Interviewer: An exposed methionine sits on a strand of our target, the type 4 pilus secretin PilQ from Gammaproteobacteria.

The target sequence is: MKQWIAALLLMLIPGVQAAKPQKVTLMVDDVPVAQVLQALDEQEKLNLVVSPDVSGTVSLHLTDVPWKQALQTVVKSAGLITRQEGNILSVHSIA

The starting minibinder, our first reference, is: SSNIPDLKFEEENGLKIVGLILFENEDRITVQEIAIIIDPKGGKKEAKKFVKRYLKKNGFKILEEIEVKEREYKGEIFFLARAIIKEQ

In silico complex, binder last:
Amino acid sequence: MKQWIAALLLMLIPGVQAAKPQKVTLMVDDVPVAQVLQALDEQEKLNLVVSPDVSGTVSLHLTDVPWKQALQTVVKSAGLITRQEGNILSVHSIA
Amino acid sequence: SSNIPDLKFEEENGLKIVGLILFENEDRITVQEIAIIIDPKGGKKEAKKFVKRYLKKNGFKILEEIEVKEREYKGEIFFLARAIIKEQ
Repeated sequence: MKQWIAALLLMLIPGVQAAKPQKVTLMVDDVPVAQVLQALDEQEKLNLVVSPDVSGTVSLHLTDVPWKQALQTVVKSAGLITRQEGNILSVHSIA
Repeated sequence: SSNIPDLKFEEENGLKIVGLILFENEDRITVQEIAIIIDPKGGKKEAKKFVKRYLKKNGFKILEEIEVKEREYKGEIFFLARAIIKEQ
């Protein structure tokens, strides 16, 4: 089973059946951050919502990192923040 | 060891790979999912052929039919290709 939740927050659920970490290698060169986020969302079928105010590009080379760390790194490197509202993870520009 | 860190982006017939996201989980350690972000000047069919050639050239076996979706961001079109592959 793939883990679909981008948990930038600590997991609060006991780890009796902790989802196995999915590892990713991310190689992007000056790609609009929204395109990277959409690719991550399409592959993992996240409930990810990208705000219209999101802009900018990212260049990253991550090898064999946990999925959650990859998402967090993309968000952080682009000067973005995430908010979790139930099952929906939204991405916004820092005001 | 894997050739994945040594992958190079390629351009062919106006289609350019601008991103690769490789997914690996414990249930499929030798089988991988890859998302390829393609900056298009061709059509979806051409993008699928390009991805097939790219993956085979780089030593991957394609295990399932490649899915290509057209996406748009701020008026710019890109293709998102999803493939299930195995490193040979």

How do they meet?

Designer: The binder's first strand pairs with the one carrying target Met27, while its sheet covers a neighbouring helix. Every structure and every gain, loss or tie here is computed, not measured.

Interviewer: L7K changes a binder loop leucine that grazes target Met27. Is this mutant predicted to hold on more tightly?

Designer: Seemingly not; its grip loosens greatly. No reliable pose emerges, so contacts cannot explain why.

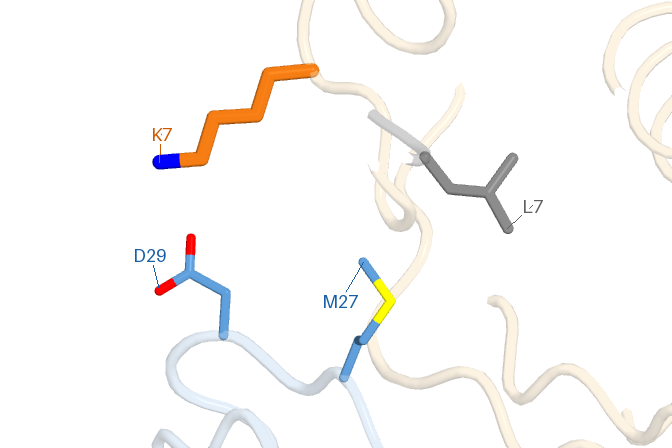
L7K, laid onto the reference pose near target Met27 and Asp29, with the old side chain gray, the new orange and target residues blue. Throughout, dashed lines are the polar contacts of just the one model drawn; some don't hold up in repeat predictions, and the text doesn't count them.

Interviewer: Ile21, on the binder's first strand, rests against target Leu26 and Leu40. Weaker or stronger with I21Q?

Designer: Much weaker in prediction, with no trustworthy pose. A polar amide probably suits that greasy patch poorly.

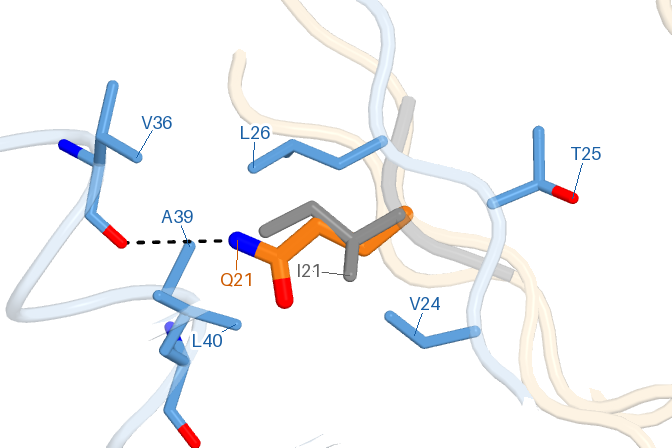
I21Q near target Leu26 and Leu40.

Interviewer: Next is I21W+F23Y+I34V+F78W. Binder Phe23 touches target Gln22, Val24, Leu40, Gln43 and Trp67; Phe78 touches target Gln35; Ile34 has no steady partner. Does this favour binding?

Designer: The model disfavours it. Trp21 reaches more of the target, but Tyr23 keeps only Val24 and Gln43, and binder Glu24 loses its backbone pairing. Crowding is possible, though no single change can be blamed.

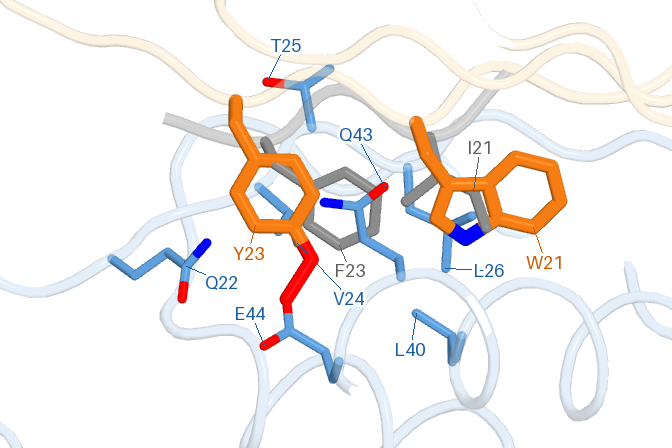
I21W+F23Y near target Val24, Leu26, Leu40 and Gln43.

Interviewer: Is F23R, replacing that same ring, a neutral change?

Designer: No, it's predicted to be beneficial and becomes the reference. Arg23 gives up target Leu40 and Trp67 but forms a salt bridge with Glu44. The pose shifts, bringing binder Ile21 against target Val24 and Gln43. The charge pairing plausibly outweighs the lost ring.

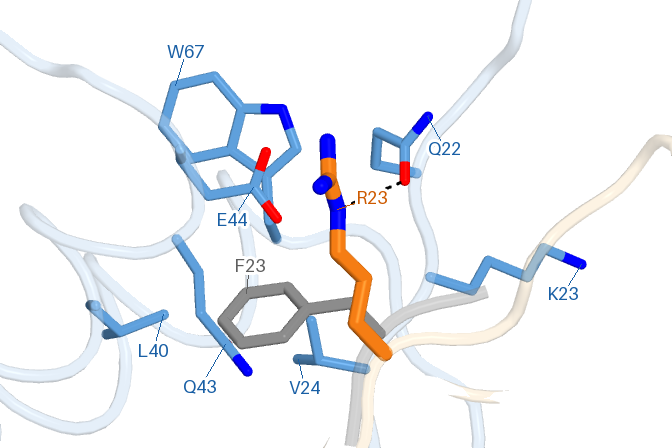
F23R near target Val24, Gln43 and Glu44.

Interviewer: I21F+D27H alters that isoleucine and a binder loop aspartate with no steady contact. Does it grip more tightly?

Designer: Seemingly not; predicted binding falls sharply. The pose moves, and Phe21 keeps target Leu26 and Leu40 but loses Val24, Ala39 and Gln43. The ring may fit badly, though His27 could contribute without touching the target.

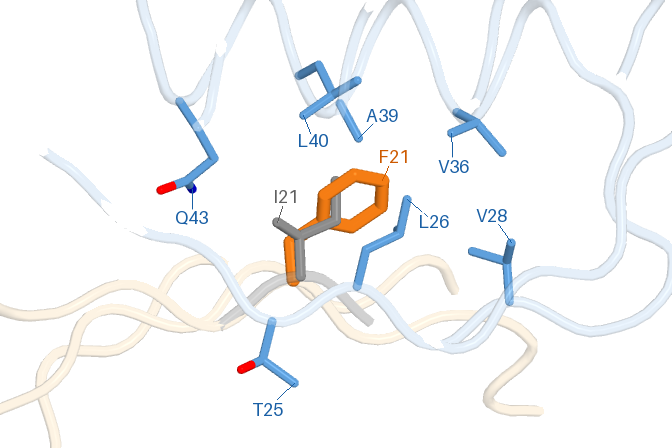
I21F near target Leu26, Ala39 and Leu40.

Interviewer: Binder Leu20 and Leu22 pair through their backbones with target Met27 and Thr25. Weaker or stronger with L20V+L22M?

Designer: Neither, by prediction, so the reference stays. Both pairings survive a pose shift, presumably because backbone hydrogen bonds need no particular side chain.

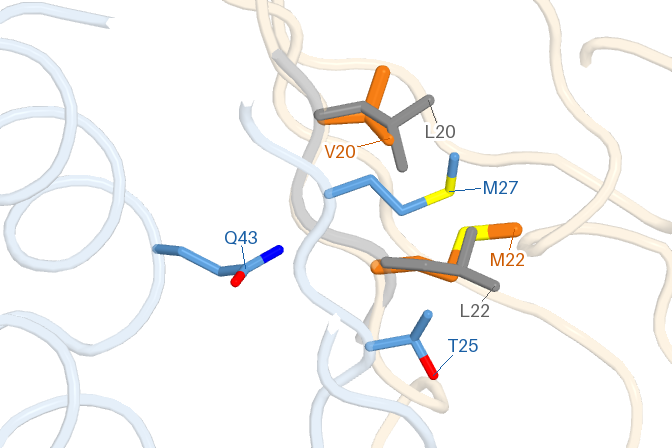
L20V+L22M near target Thr25 and Met27.

Interviewer: Phe78, on the binder's fifth strand, lies against target Gln35 and Gln38. Does F78Y favour binding or disfavour it?

Designer: Neither, the model suggests. Tyrosine keeps Gln35 and hydrogen-bonds to Gln38, perhaps merely replacing a bond to water. We keep phenylalanine.

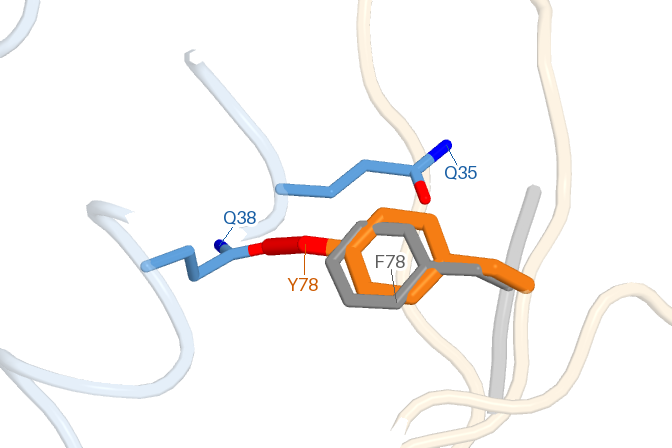
F78Y near target Gln35 and Gln38.

Interviewer: Binder loop residue Pro5 has no steady contact, and Ala35, on the second strand, touches target Gln43. Is P5A+A35I neutral?

Designer: No, it's a predicted gain, and both changes carry forward. The pose shifts, Ile35 covers target Ala39 as well as Gln43, and Ala5 brushes Met27. Fuller packing against the helix may help, but neither change is tested alone.

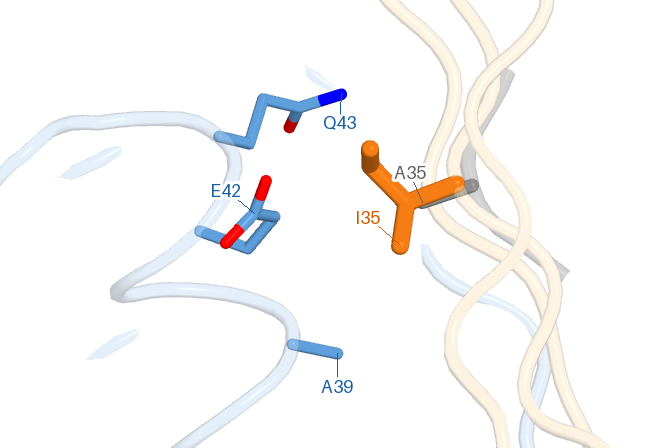
A35I near target Ala39 and Gln43.

Interviewer: Now L20A+E72P+Y73W+K74Q. Binder Leu20 leans on target Met27, and Glu72 grazes Gln38. Tyr73 touches target Ala34 and Val50, and both it and Lys74 hydrogen-bond to the backbone of a target loop. A tighter hold?

Designer: Seemingly not; the predicted grip stays similar, so the reference stands. Ala20 keeps its backbone pairing, Trp73 spreads onto target Ser51 and Pro52, and Gln74 still bonds to Pro52. Added packing may offset lost hydrogen bonds.

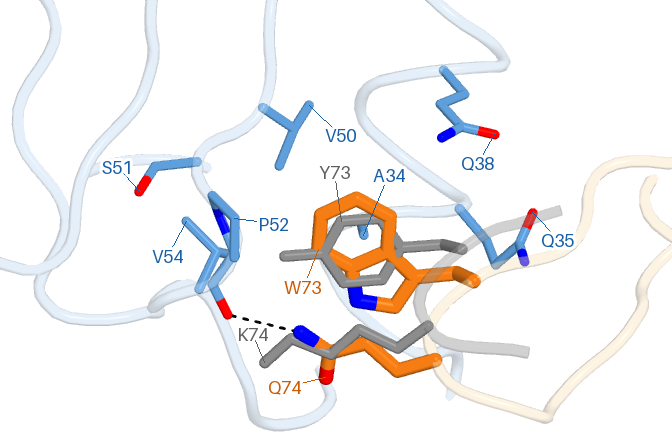
Y73W+K74Q near target Ala34, Val50, Ser51 and Pro52.

Interviewer: Binder Arg23 bridges to target Glu44, and Ile35 covers target Ala39 and Gln43. Weaker or stronger with R23Q+I35G?

Designer: Far weaker, as modelled. Gln23 offers Glu44 a hydrogen bond but no charge, and Gly35 loses the helix. Glycine may also destabilize the strand, so the blame is unclear.

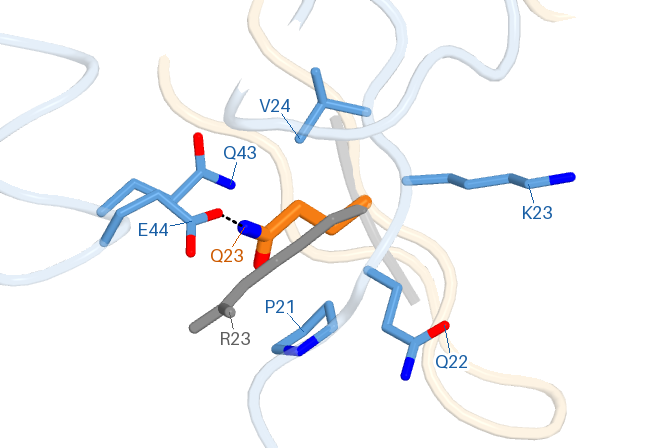
R23Q near target Gln43 and Glu44.

Interviewer: I21A+R23M+E24D+E33I replaces the binder's isoleucine at the greasy patch, the bridging arginine, and glutamates that skim target Lys23 and Gln43, respectively. Favourable or not?

Designer: Unfavourable, in prediction. Ala21 hardly reaches the patch, and Met23 touches target Glu44 without a salt bridge. Either loss could matter; Asp24 and Ile33 make little or no contact.

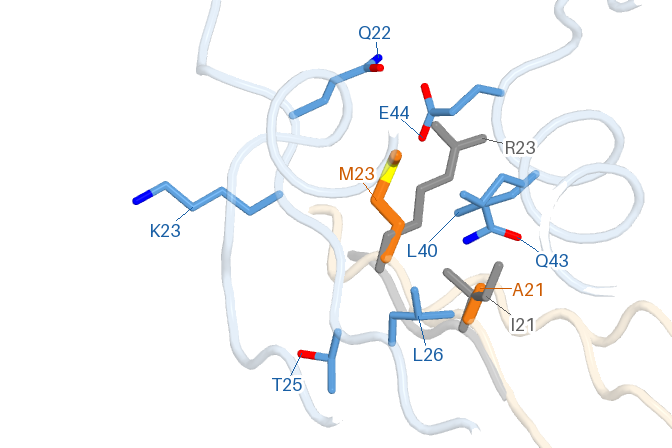
I21A+R23M near target Leu26, Leu40 and Glu44.

Interviewer: R23S+I37Y changes that arginine and a second-strand isoleucine resting on target Gln35, Val36 and Ala39. Is it neutral?

Designer: No, it's predicted to be highly detrimental. Ser23 bonds to target Gln43 but misses Glu44, while Tyr37 touches Val31 and Gln35, leaving Val36 and Ala39. Lost charge and altered packing could both contribute.

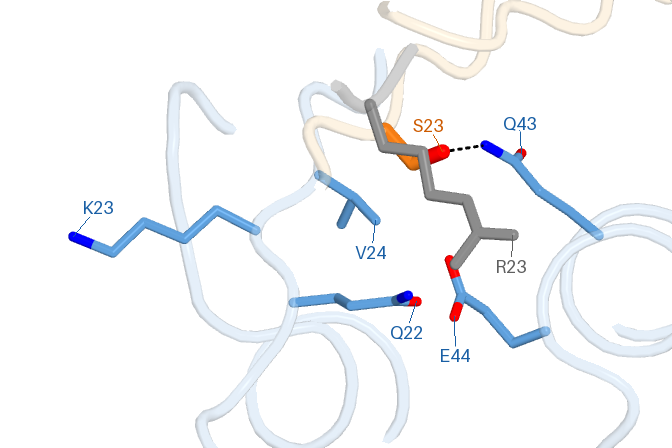
R23S near target Gln43 and Glu44.

Interviewer: In L7F+L20Q+E33K+Y73L, the binder's leucines start beside target Met27, Glu33 near Gln43, and Tyr73 against Ala34, Val50 and the loop. Does it hold more tightly?

Designer: Seemingly not; the computed grip loosens greatly. Phe7 and Gln20 touch target Met27, but binder Phe9 loses it. Leu73 touches target Ala34 and Gln38, abandoning Val50 and the loop. That spot may need a ring, though the other changes cloud this.

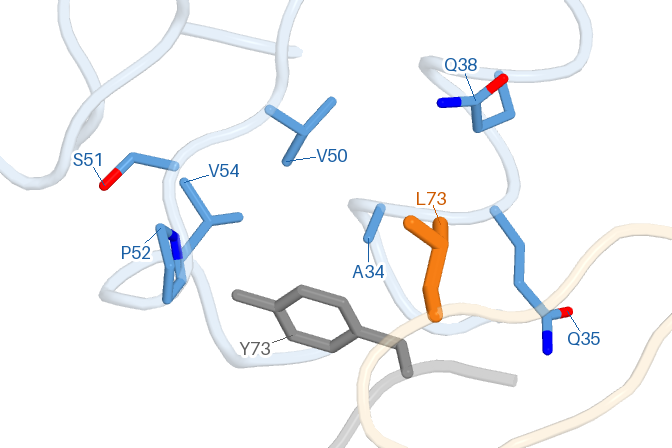
Y73L near target Ala34, Gln38 and Val50.

Interviewer: Weaker or stronger with R23K alone, replacing the partner of target Glu44?

Designer: Neither, by prediction, and arginine stays. Lysine preserves the salt bridge while dropping the bond to target Gln43's backbone, suggesting that charge matters more than shape.

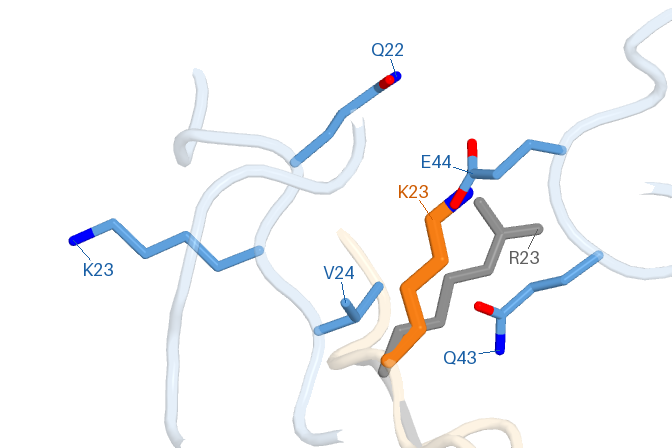
R23K near target Gln43 and Glu44.

Interviewer: Take L22A+R23K+E33P+Y73F. Binder Leu22 pairs with target Thr25, Arg23 bridges to Glu44, Glu33 skims Gln43, and Tyr73 bonds to the backbone of Ser51 and Val54. Does this favour binding?

Designer: The model favours it, making it the reference. Ala22 keeps the pairing, and Lys23 keeps the bridge and bonds to target Gln22. Phe73 loses its hydrogen bonds but rests on target Ala34, Val50 and Ser51. Pro33 has no steady contact, and binder Ile34 now meets target Ala39 as Ile35 leaves the helix. These contacts don't clearly explain the gain, and R23K alone is neutral.

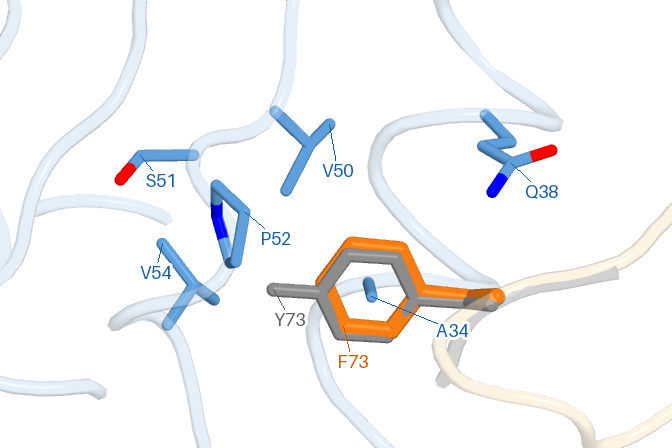
Y73F near target Ala34, Val50 and Ser51.

Interviewer: Binder Ala5 brushes target Met27 and Thr63. Lys69, on the fourth strand, bridges to target Glu42 but sits near Lys45. Is A5S+K69F neutral?

Designer: Yes, neutral in prediction, so the reference stays. Ser5 makes the same light contacts, Phe69 lies against target Glu42, and binder Arg82 picks up a salt bridge to it, perhaps compensating.

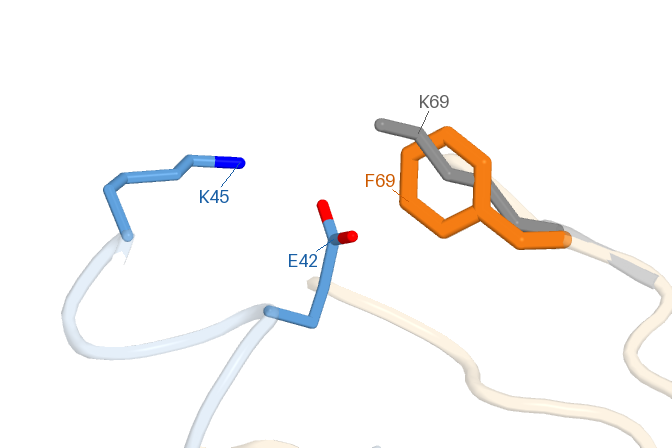
K69F near target Glu42 and Lys45.

Interviewer: Which design is best overall?

Designer: The one carrying P5A+L22A+F23K+E33P+A35I+Y73F, predicted to bind far better than the start, with a confidently modelled interface.

Its sequence is: SSNIADLKFEEENGLKIVGLIAKENEDRITVQPIIIIIDPKGGKKEAKKFVKRYLKKNGFKILEEIEVKEREFKGEIFFLARAIIKEQ

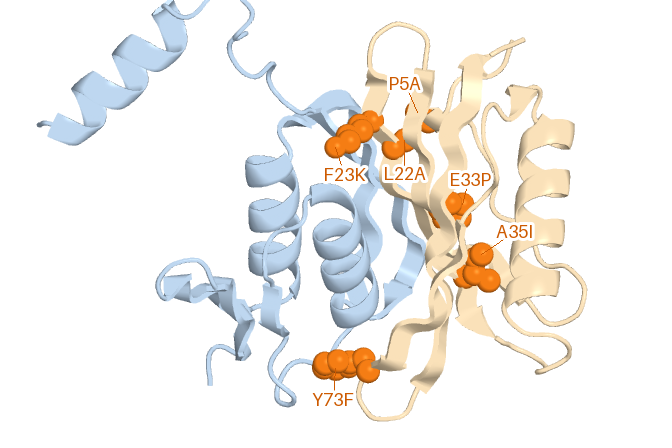
The final complex, with the target pale blue, the binder pale orange and side chains that differ from the start as orange spheres.

Interviewer: What does this target want from a binder?

Designer: The predictions favour a strand whose positions 18, 20 and 22 pair with target Asp29, Met27 and Thr25, with some side-chain freedom at 20 and 22. They favour isoleucine at binder position 21 against target Leu26 and Leu40, and arginine or lysine at 23 for target Glu44. Further along, the favoured design has aromatic rings at 73, by target Ala34 and Val50, and at 78, by Gln35 and Gln38, plus positive charges near target Glu42.

They argue against lysine at binder position 7 and glutamine at 21. More tentatively, since these changes come in combinations, avoid shrinking or enlarging Ile21, removing the charge at 23, or placing glycine at 35, tyrosine at 37 or leucine at 73.